Mutating a minibinder against an actinomycete kinase

The starting design is a 67-residue helical minibinder that lies against a kinase from Actinomycetes, mainly through its first and third helices. Nothing here was measured experimentally: the structures and binding effects are all computational predictions.

Target sequence: MEERRRRASGQPTVHLLCGLPGAGKTTVARQLEAGLPAVRFSLDEWMLRLYPDLHFASGNYAELAEACKSLMWDTALQILPAGTDVVLDWNQWSRERRAVWAGRAEAAGAAVVVHYVRTPLQTSIERVAARAGRREAGSHRLEEADVRHMAGIFQEPEPSEGLRILS

Starting design: GIKYYELLGKTIKAESLKELKWNAAGVFYEYANKHGLDFSEAKAVVDSSDLDEDVKIFAKNFLAANM

Co-folded model of the target and the binder:
Amino acid sequence: MEERRRRASGQPTVHLLCGLPGAGKTTVARQLEAGLPAVRFSLDEWMLRLYPDLHFASGNYAELAEACKSLMWDTALQILPAGTDVVLDWNQWSRERRAVWAGRAEAAGAAVVVHYVRTPLQTSIERVAARAGRREAGSHRLEEADVRHMAGIFQEPEPSEGLRILS
Amino acid sequence: GIKYYELLGKTIKAESLKELKWNAAGVFYEYANKHGLDFSEAKAVVDSSDLDEDVKIFAKNFLAANM
């Protein structure tokens, strides 16, 4: 109730997500979309719908992903002034990536919340392995070693970043 | 066997192409973040490296998906 009152009388929020692979970031993103006046932008969903035959290893993936994120953000800039929240449903792995997107949101007059989806490493490994039994176009199957490598580059959000972090 | 690669002042070890792709992508990602690079600048750093083309493609795609 109090959060709804503050939003109704104040600025919209851009919601950022971070966590290990398989942590459940998309589940949190969908919950935010369902529970708030919010629009969710999923890089994975847009890429799969627009380019169903595109594989992550394709030479033009990066170019198309950048174009998608640009269009998503251009659309978000129309949504935020209407008082509606935006959920950026892709992983903000590092302190620098969180800062860049938070800066864009603040320049657009939005508040920022980082949703840190905490999951033990072993749980993330188990979830990634379970997803390997499902077909996904253009995706490489992640293995335990891949999750451990990605955990090594993940920078856990910290209060020193000066962002509001919810776990 | 295990091979070693020098990239942006770091030594990378890899036993497979897949491992090389992931390790290289991590090095580029950390470098881009440390130096505040945007994607276009990070892409140029990848393109200037002495790695095989498929490794460079993977690294650029990883950066695009995560920057």

On helix 1, Lys18 forms salt bridges with target Glu143 and Asp146, Trp22 rests on target Leu142, Asp146, His149 and Met150, and Tyr29 and Asn33 meet the target around Trp93 to Arg97. Helix 3 runs along the target's Phe56 loop and brings the binder's C-terminal end up to target Trp93, Arg97 and Trp101. Mutations are always in the binder, and each mutant is compared with the baseline, the best design so far.

1. Due to Lys18Tyr, the predicted interaction is reinforced. This helix 1 position gives up its salt bridges to target Glu143 and Asp146, but the tyrosine hydrogen bonds to Asp146 and lies against target His140. Ring packing with a retained polar contact may outweigh the lost charge pairing. This mutant becomes the baseline.

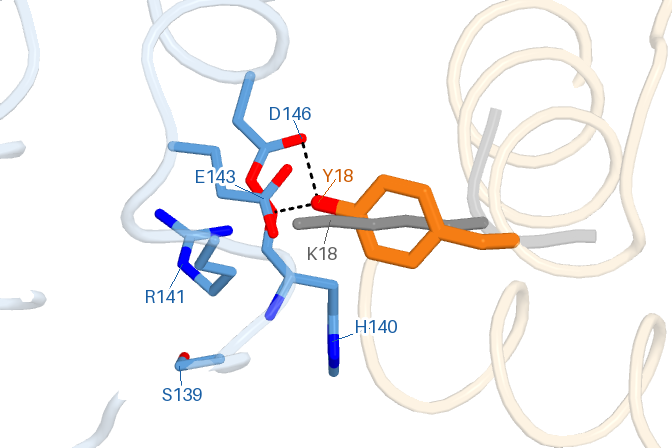
Lys18Tyr, with the old side chain gray, the new one orange, and target residues including His140, Glu143 and Asp146 blue. Throughout, dashed lines are the polar contacts of just the one model drawn; the discussion ignores those that don't recur across predictions.

2. The Glu30Asn + Ile57Met + Asn61Lys mutant, set against the baseline, is predicted to bind far more weakly. It has no reliable pose, so only the old contacts can guide us. Glu30 touches target Ile153, Ile57 touches target Gly59, and Asn61 on helix 3 hydrogen bonds to the target backbone at Phe56, Ser58 and Ala62. Lysine probably cannot reproduce those amide bonds, though its effect is not isolated.

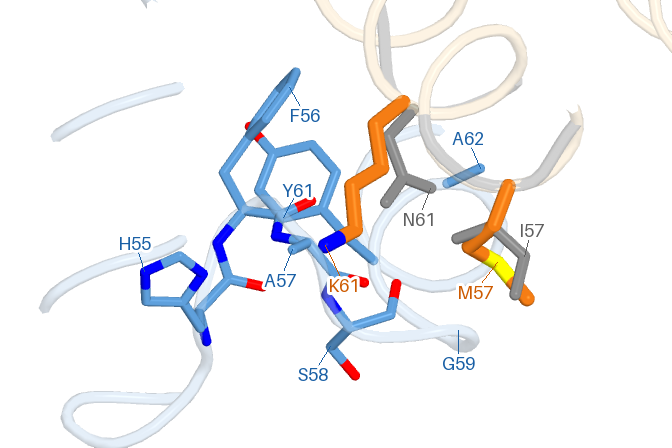
Asn61Lys and Ile57Met, laid onto the baseline pose near target Phe56, Ser58 and Gly59.

3. Think of Leu37Arg + Asn61Gln + Met67Gln as a large downgrade to predicted binding. The binder can no longer be placed with confidence. In the baseline, loop residues Leu37 and Met67 both contact target Arg97, through a backbone hydrogen bond and packing respectively. An arginine at 37 could repel Arg97, while glutamine at 61 may hold its amide too far out for the target backbone.

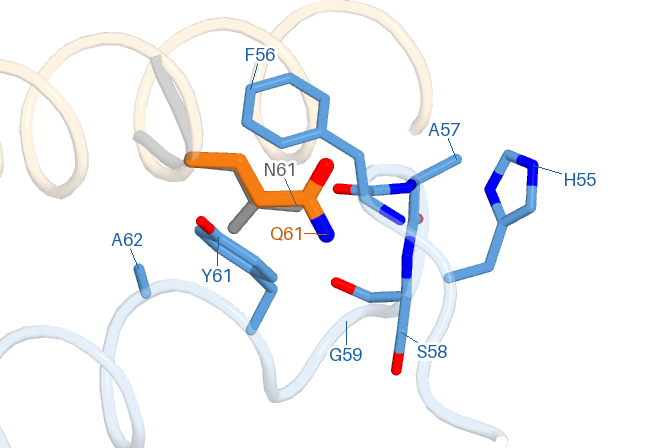
Asn61Gln, overlaid on the baseline pose beside target Phe56, Ser58 and Ala62.

4. What is modeled here is Phe39Tyr + Met67Phe, and it appears to impair binding severely. Phe39 on helix 2 rests against target Glu66, and Met67 against target Arg97. The mutations add a hydroxyl and swap a flexible chain for a rigid ring, but without a trustworthy pose the contacts do not explain the loss.

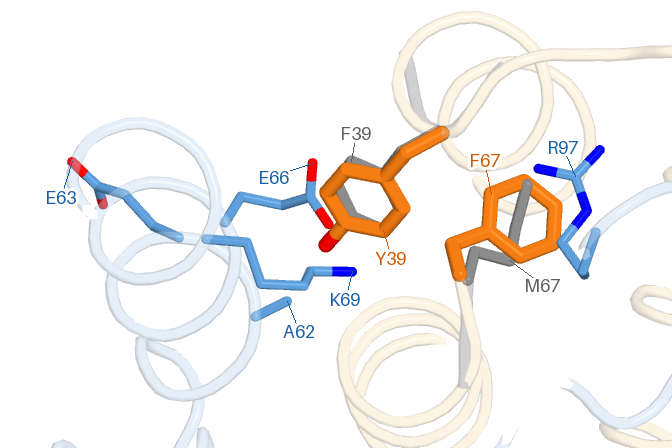
Met67Phe and Phe39Tyr on the baseline pose, with target Glu66, Lys69 and Arg97.

5. With Ile57Gln + Met67Phe, the computed interaction is badly undermined. No dependable pose emerges. Glutamine puts a polar group where Ile57 on helix 3 meets target Gly59. Phe67 is shared with the previous mutant, which raises suspicion, but neither tests it alone.

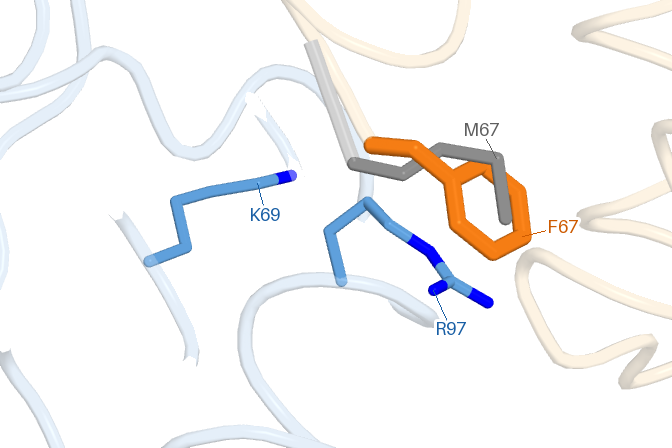
Met67Phe, superimposed on the baseline pose by target Lys69 and Arg97.

6. So, Phe39Tyr + Ala65Met versus the baseline: the mutant is expected to bind much more weakly. Ala65 on helix 3 only grazes target Leu43, Phe56 and Tyr61. Methionine might seem suited to that hydrophobic patch, yet the binder's placement becomes uncertain, and its effect cannot be separated from the change beside target Glu66.

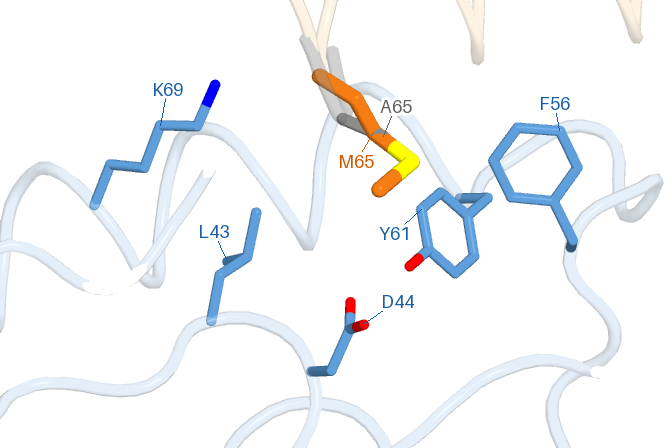
Ala65Met beside target Leu43, Asp44, Phe56 and Tyr61.

7. Ala65Lys amounts to a major downgrade in predicted binding. A long, charged side chain replaces the methyl group near target Leu43, Phe56 and Tyr61, and no convincing pose results. In this background the single change is enough to do the damage, though the contacts do not say why.

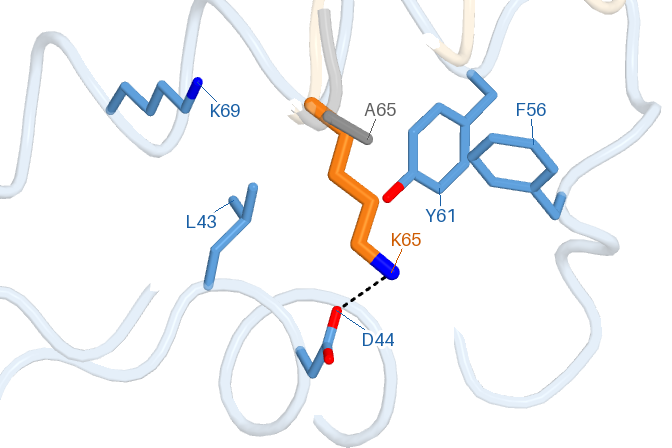
Ala65Lys with target Leu43, Asp44, Phe56 and Tyr61.

8. The next model carries Tyr18Arg + Phe39Tyr + Ala65Lys, which appears to enhance binding. Arg18 leaves target His140, restores the salt bridges to target Glu143 and Asp146, and hydrogen bonds to the backbone of target Arg141. Tyr39 stays against target Glu66, while Lys65 pairs with target Asp44 and lies along target Phe56. The lysine that fails alone thus fits here, perhaps because the accompanying changes steady the pose. All three mutations carry forward.

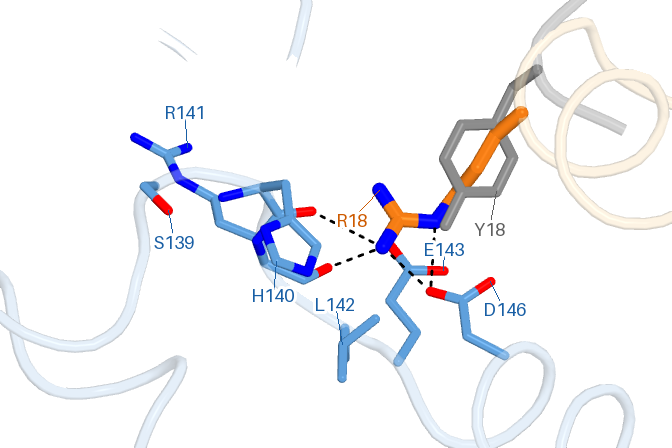
Tyr18Arg among target His140, Arg141, Glu143 and Asp146.

9. Due to Ala64Glu, the predicted interaction is sharply weakened. Ala64 on helix 3 sits against target Ala62, and its backbone hydrogen bonds to target Lys69. The mutant finds no reliable pose, which suggests that this close approach has little room for a larger, charged group.

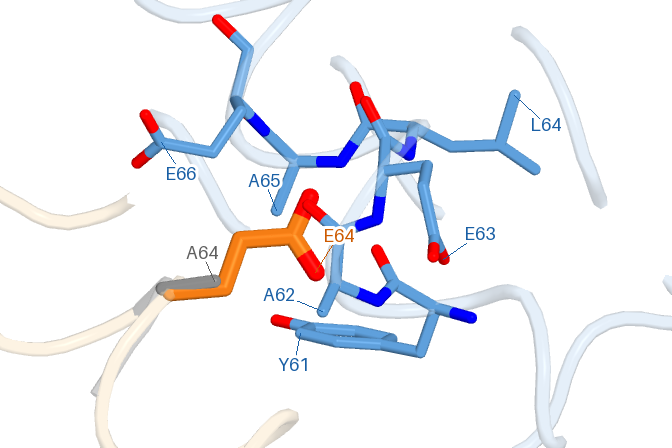
Ala64Glu, laid onto the baseline pose near target Ala62, Glu63 and Glu66.

10. Compared with the baseline, Arg18Ile + Asn66Trp + Met67Glu is computed to bind far more weakly. Its placement is uncertain, and each change is a plausible cause. Isoleucine cannot make the salt bridges of Arg18, tryptophan adds bulk where Asn66 hydrogen bonds to target Trp93, and glutamate replaces the methionine's nonpolar contact with target Arg97.

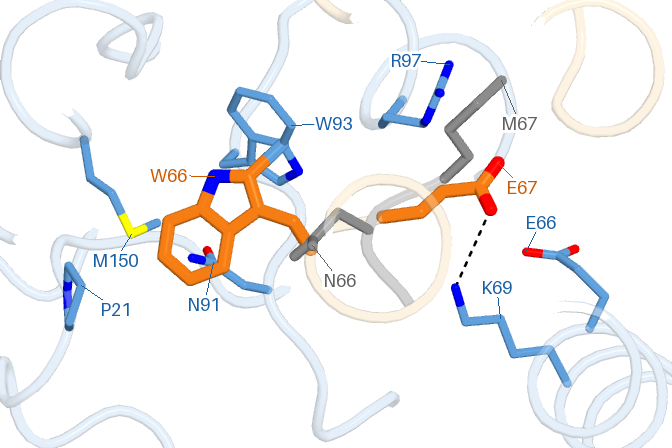
Asn66Trp and Met67Glu near target Lys69, Trp93 and Arg97.

11. Think of Gly26Phe as roughly neutral for predicted binding. Gly26 on helix 1 scarcely reaches target His149 and Ile153, whereas the new ring packs against both. However, binder Trp22 and Asn23 lose their hydrogen bonds to His149, so the gain and loss may cancel. The baseline keeps its glycine.

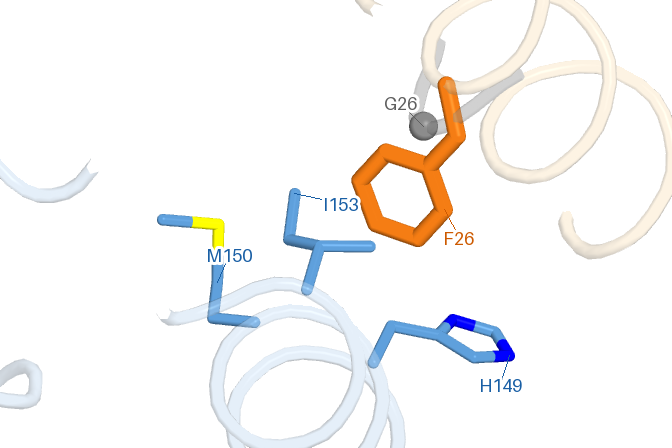
Gly26Phe beside target His149, Met150 and Ile153.

12. What is modeled in this case is Arg18Asp + Tyr39Asp + Ala64Leu, and it appears to impair binding greatly. There is no credible pose to inspect. Repulsion seems likely, since position 18 faces target Glu143 and Asp146 and position 39 faces target Glu66. Leucine at 64 may also crowd target Ala62.

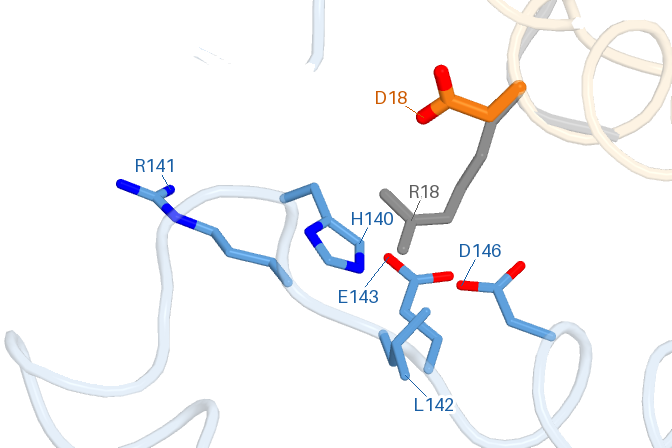
Arg18Asp on the baseline pose, with target Arg141, Glu143 and Asp146.

13. Owing to Arg18Glu + Trp22Thr + Phe62His, the modeled interaction is heavily undermined. Again the pose is unresolved, and again an acid replaces the arginine facing the target's carboxylates. Threonine is probably too small to cover the target surface from Leu142 to Met150 as Trp22 does, and histidine is a more polar partner for target Ile153 than Phe62.

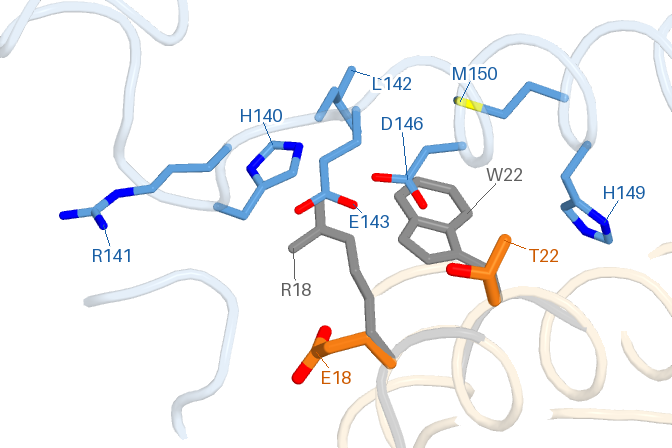
Trp22Thr and Arg18Glu, overlaid on the baseline pose by target Glu143, Asp146 and His149.

14. So, Gly36His + Lys65Arg + Met67Phe versus the baseline: the mutant is predicted to bind more tightly. Loop residue Gly36 hardly meets target Glu96, but histidine packs against it and adds a hydrogen bond. Arg65 keeps the salt bridge to target Asp44 and extends its packing from target Phe56 to Tyr61, as suits a flat guanidinium group. Phe67, present in two earlier losses, preserves the methionine's contacts with target Arg97 and Trp101. The credit cannot be divided, and all three enter the baseline.

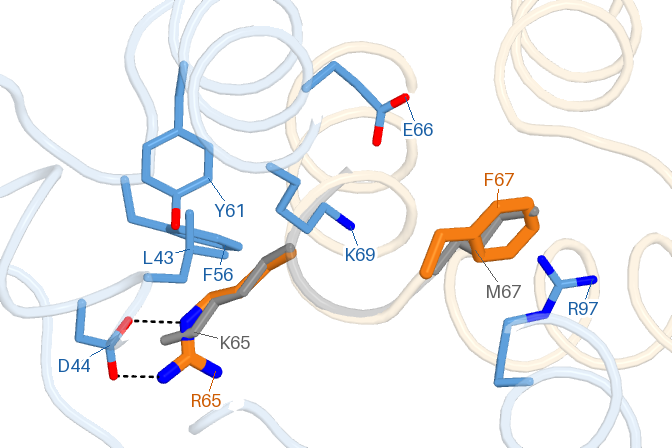
Lys65Arg and Met67Phe with target Asp44, Phe56, Tyr61 and Arg97.

15. Think of Tyr29Ala + Phe62Trp as an upgrade to predicted binding. Position 29 on helix 1 gives up target Ser94, Arg97 and Ile153, keeping only Trp93, while position 62 on helix 3 spreads from target Ile153 onto Trp93 and Met150. The alanine may make room for the larger ring. Binder Asn66 gains a backbone hydrogen bond to Trp93, although binder Trp22, Asn23 and Leu37 lose contacts with target Met150, His149 and Arg97, respectively. Both mutations are kept.

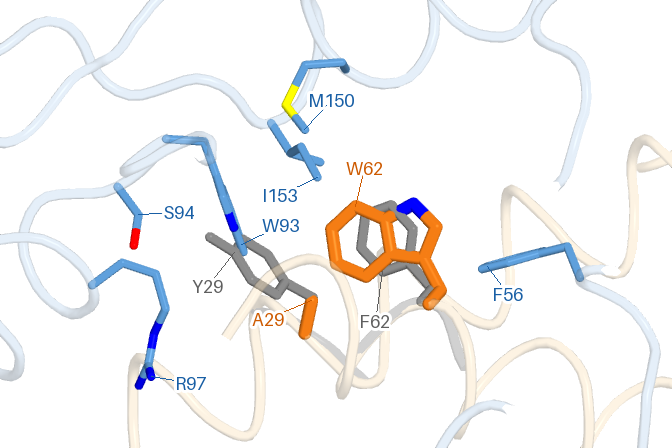
Phe62Trp and Tyr29Ala near target Trp93, Met150 and Ile153.

16. Here the model carries Phe58Tyr + Phe67Trp, which appears to leave binding about the same. Tyr58 on helix 3 rests on target Phe56 just as phenylalanine does. Trp67 adds packing on target Trp93 and a backbone hydrogen bond to target Arg97, and binder Trp22 picks up target Ala145. The contacts do not explain the lack of benefit, and the baseline stands.

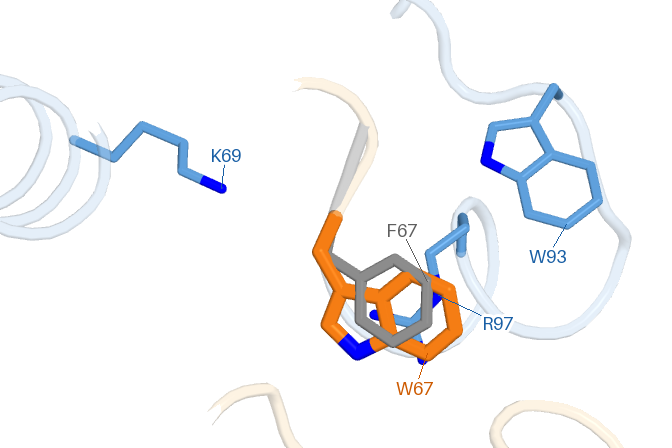
Phe67Trp beside target Lys69, Trp93 and Arg97.

17. Due to Gly26Gln + Phe58Leu + Ala64Glu, the predicted interaction is severely undermined. No reliable pose remains. Glutamine adds bulk near target His149, and leucine removes an aromatic partner of target Phe56. The likeliest cause is the glutamate beside target Ala62, since it is damaging alone in mutant 9.

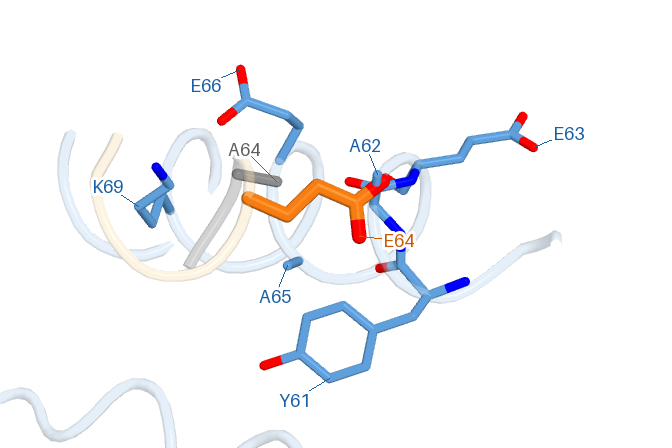
Ala64Glu, superimposed on the baseline pose near target Ala62, Glu66 and Lys69.

18. Against the baseline, Trp22Arg + Asn61Ile is expected to bind far more weakly. The binder cannot be confidently placed. Arginine replaces the indole that covers target Leu142, Asp146 and His149, and the isoleucine side chain cannot hydrogen bond to the backbone of the target's Phe56 loop. Helices 1 and 3 may therefore each lose an anchor.

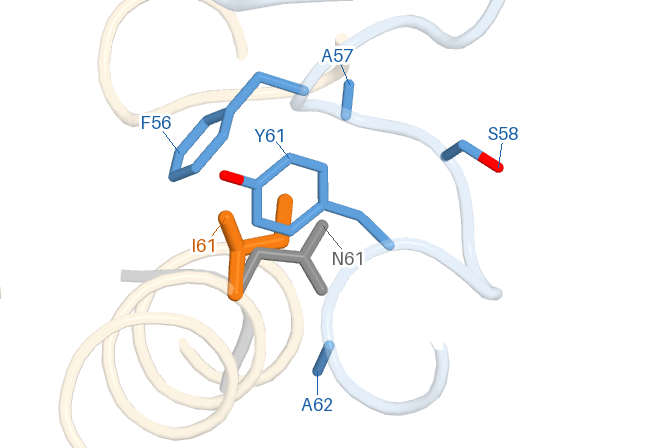
Asn61Ile on the baseline pose, with target Phe56, Ser58 and Ala62.

The best design overall is mutant 15, which differs from the start by Lys18Arg + Tyr29Ala + Gly36His + Phe39Tyr + Phe62Trp + Ala65Arg + Met67Phe. It is predicted to bind far better than the starting design, and its interface is modeled with confidence.

Final design: GIKYYELLGKTIKAESLRELKWNAAGVFAEYANKHHLDYSEAKAVVDSSDLDEDVKIFAKNWLARNF

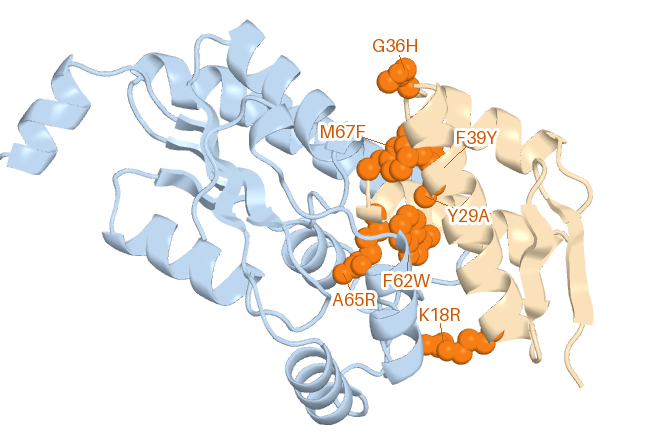
The final complex, with the target pale blue, the binder pale orange, and side chains that differ from the start as orange spheres.

On helix 1, the predictions favor a hydrogen bond donor at 18 for target Asp146, either tyrosine or an arginine that also pairs with target Glu143. The best design retains Trp22 against target Leu142 and His149, and Asn33 bonded to target Ser94 and Arg97. A small residue at 29 together with tryptophan at 62 suits the hydrophobic surface of target Trp93, Met150 and Ile153. On helix 3, they favor asparagine at 61 for the target backbone, alanine at 64, and, in combination with other changes, a long basic residue at 65 for target Asp44. Histidine at 36 and an aromatic ring at 39 meet target Glu96 and Glu66.

The predictions argue most directly against glutamate at 64. Acids at 18 and replacements of Trp22 or Asn61 also accompany large losses, though always alongside other mutations. Larger rings at 26, or at 58 and 67 together, bring no clear gain. Context matters too: Tyr39, Lys65 and Phe67 each appear in both losing and winning mutants, so each is best judged with the rest of the sequence.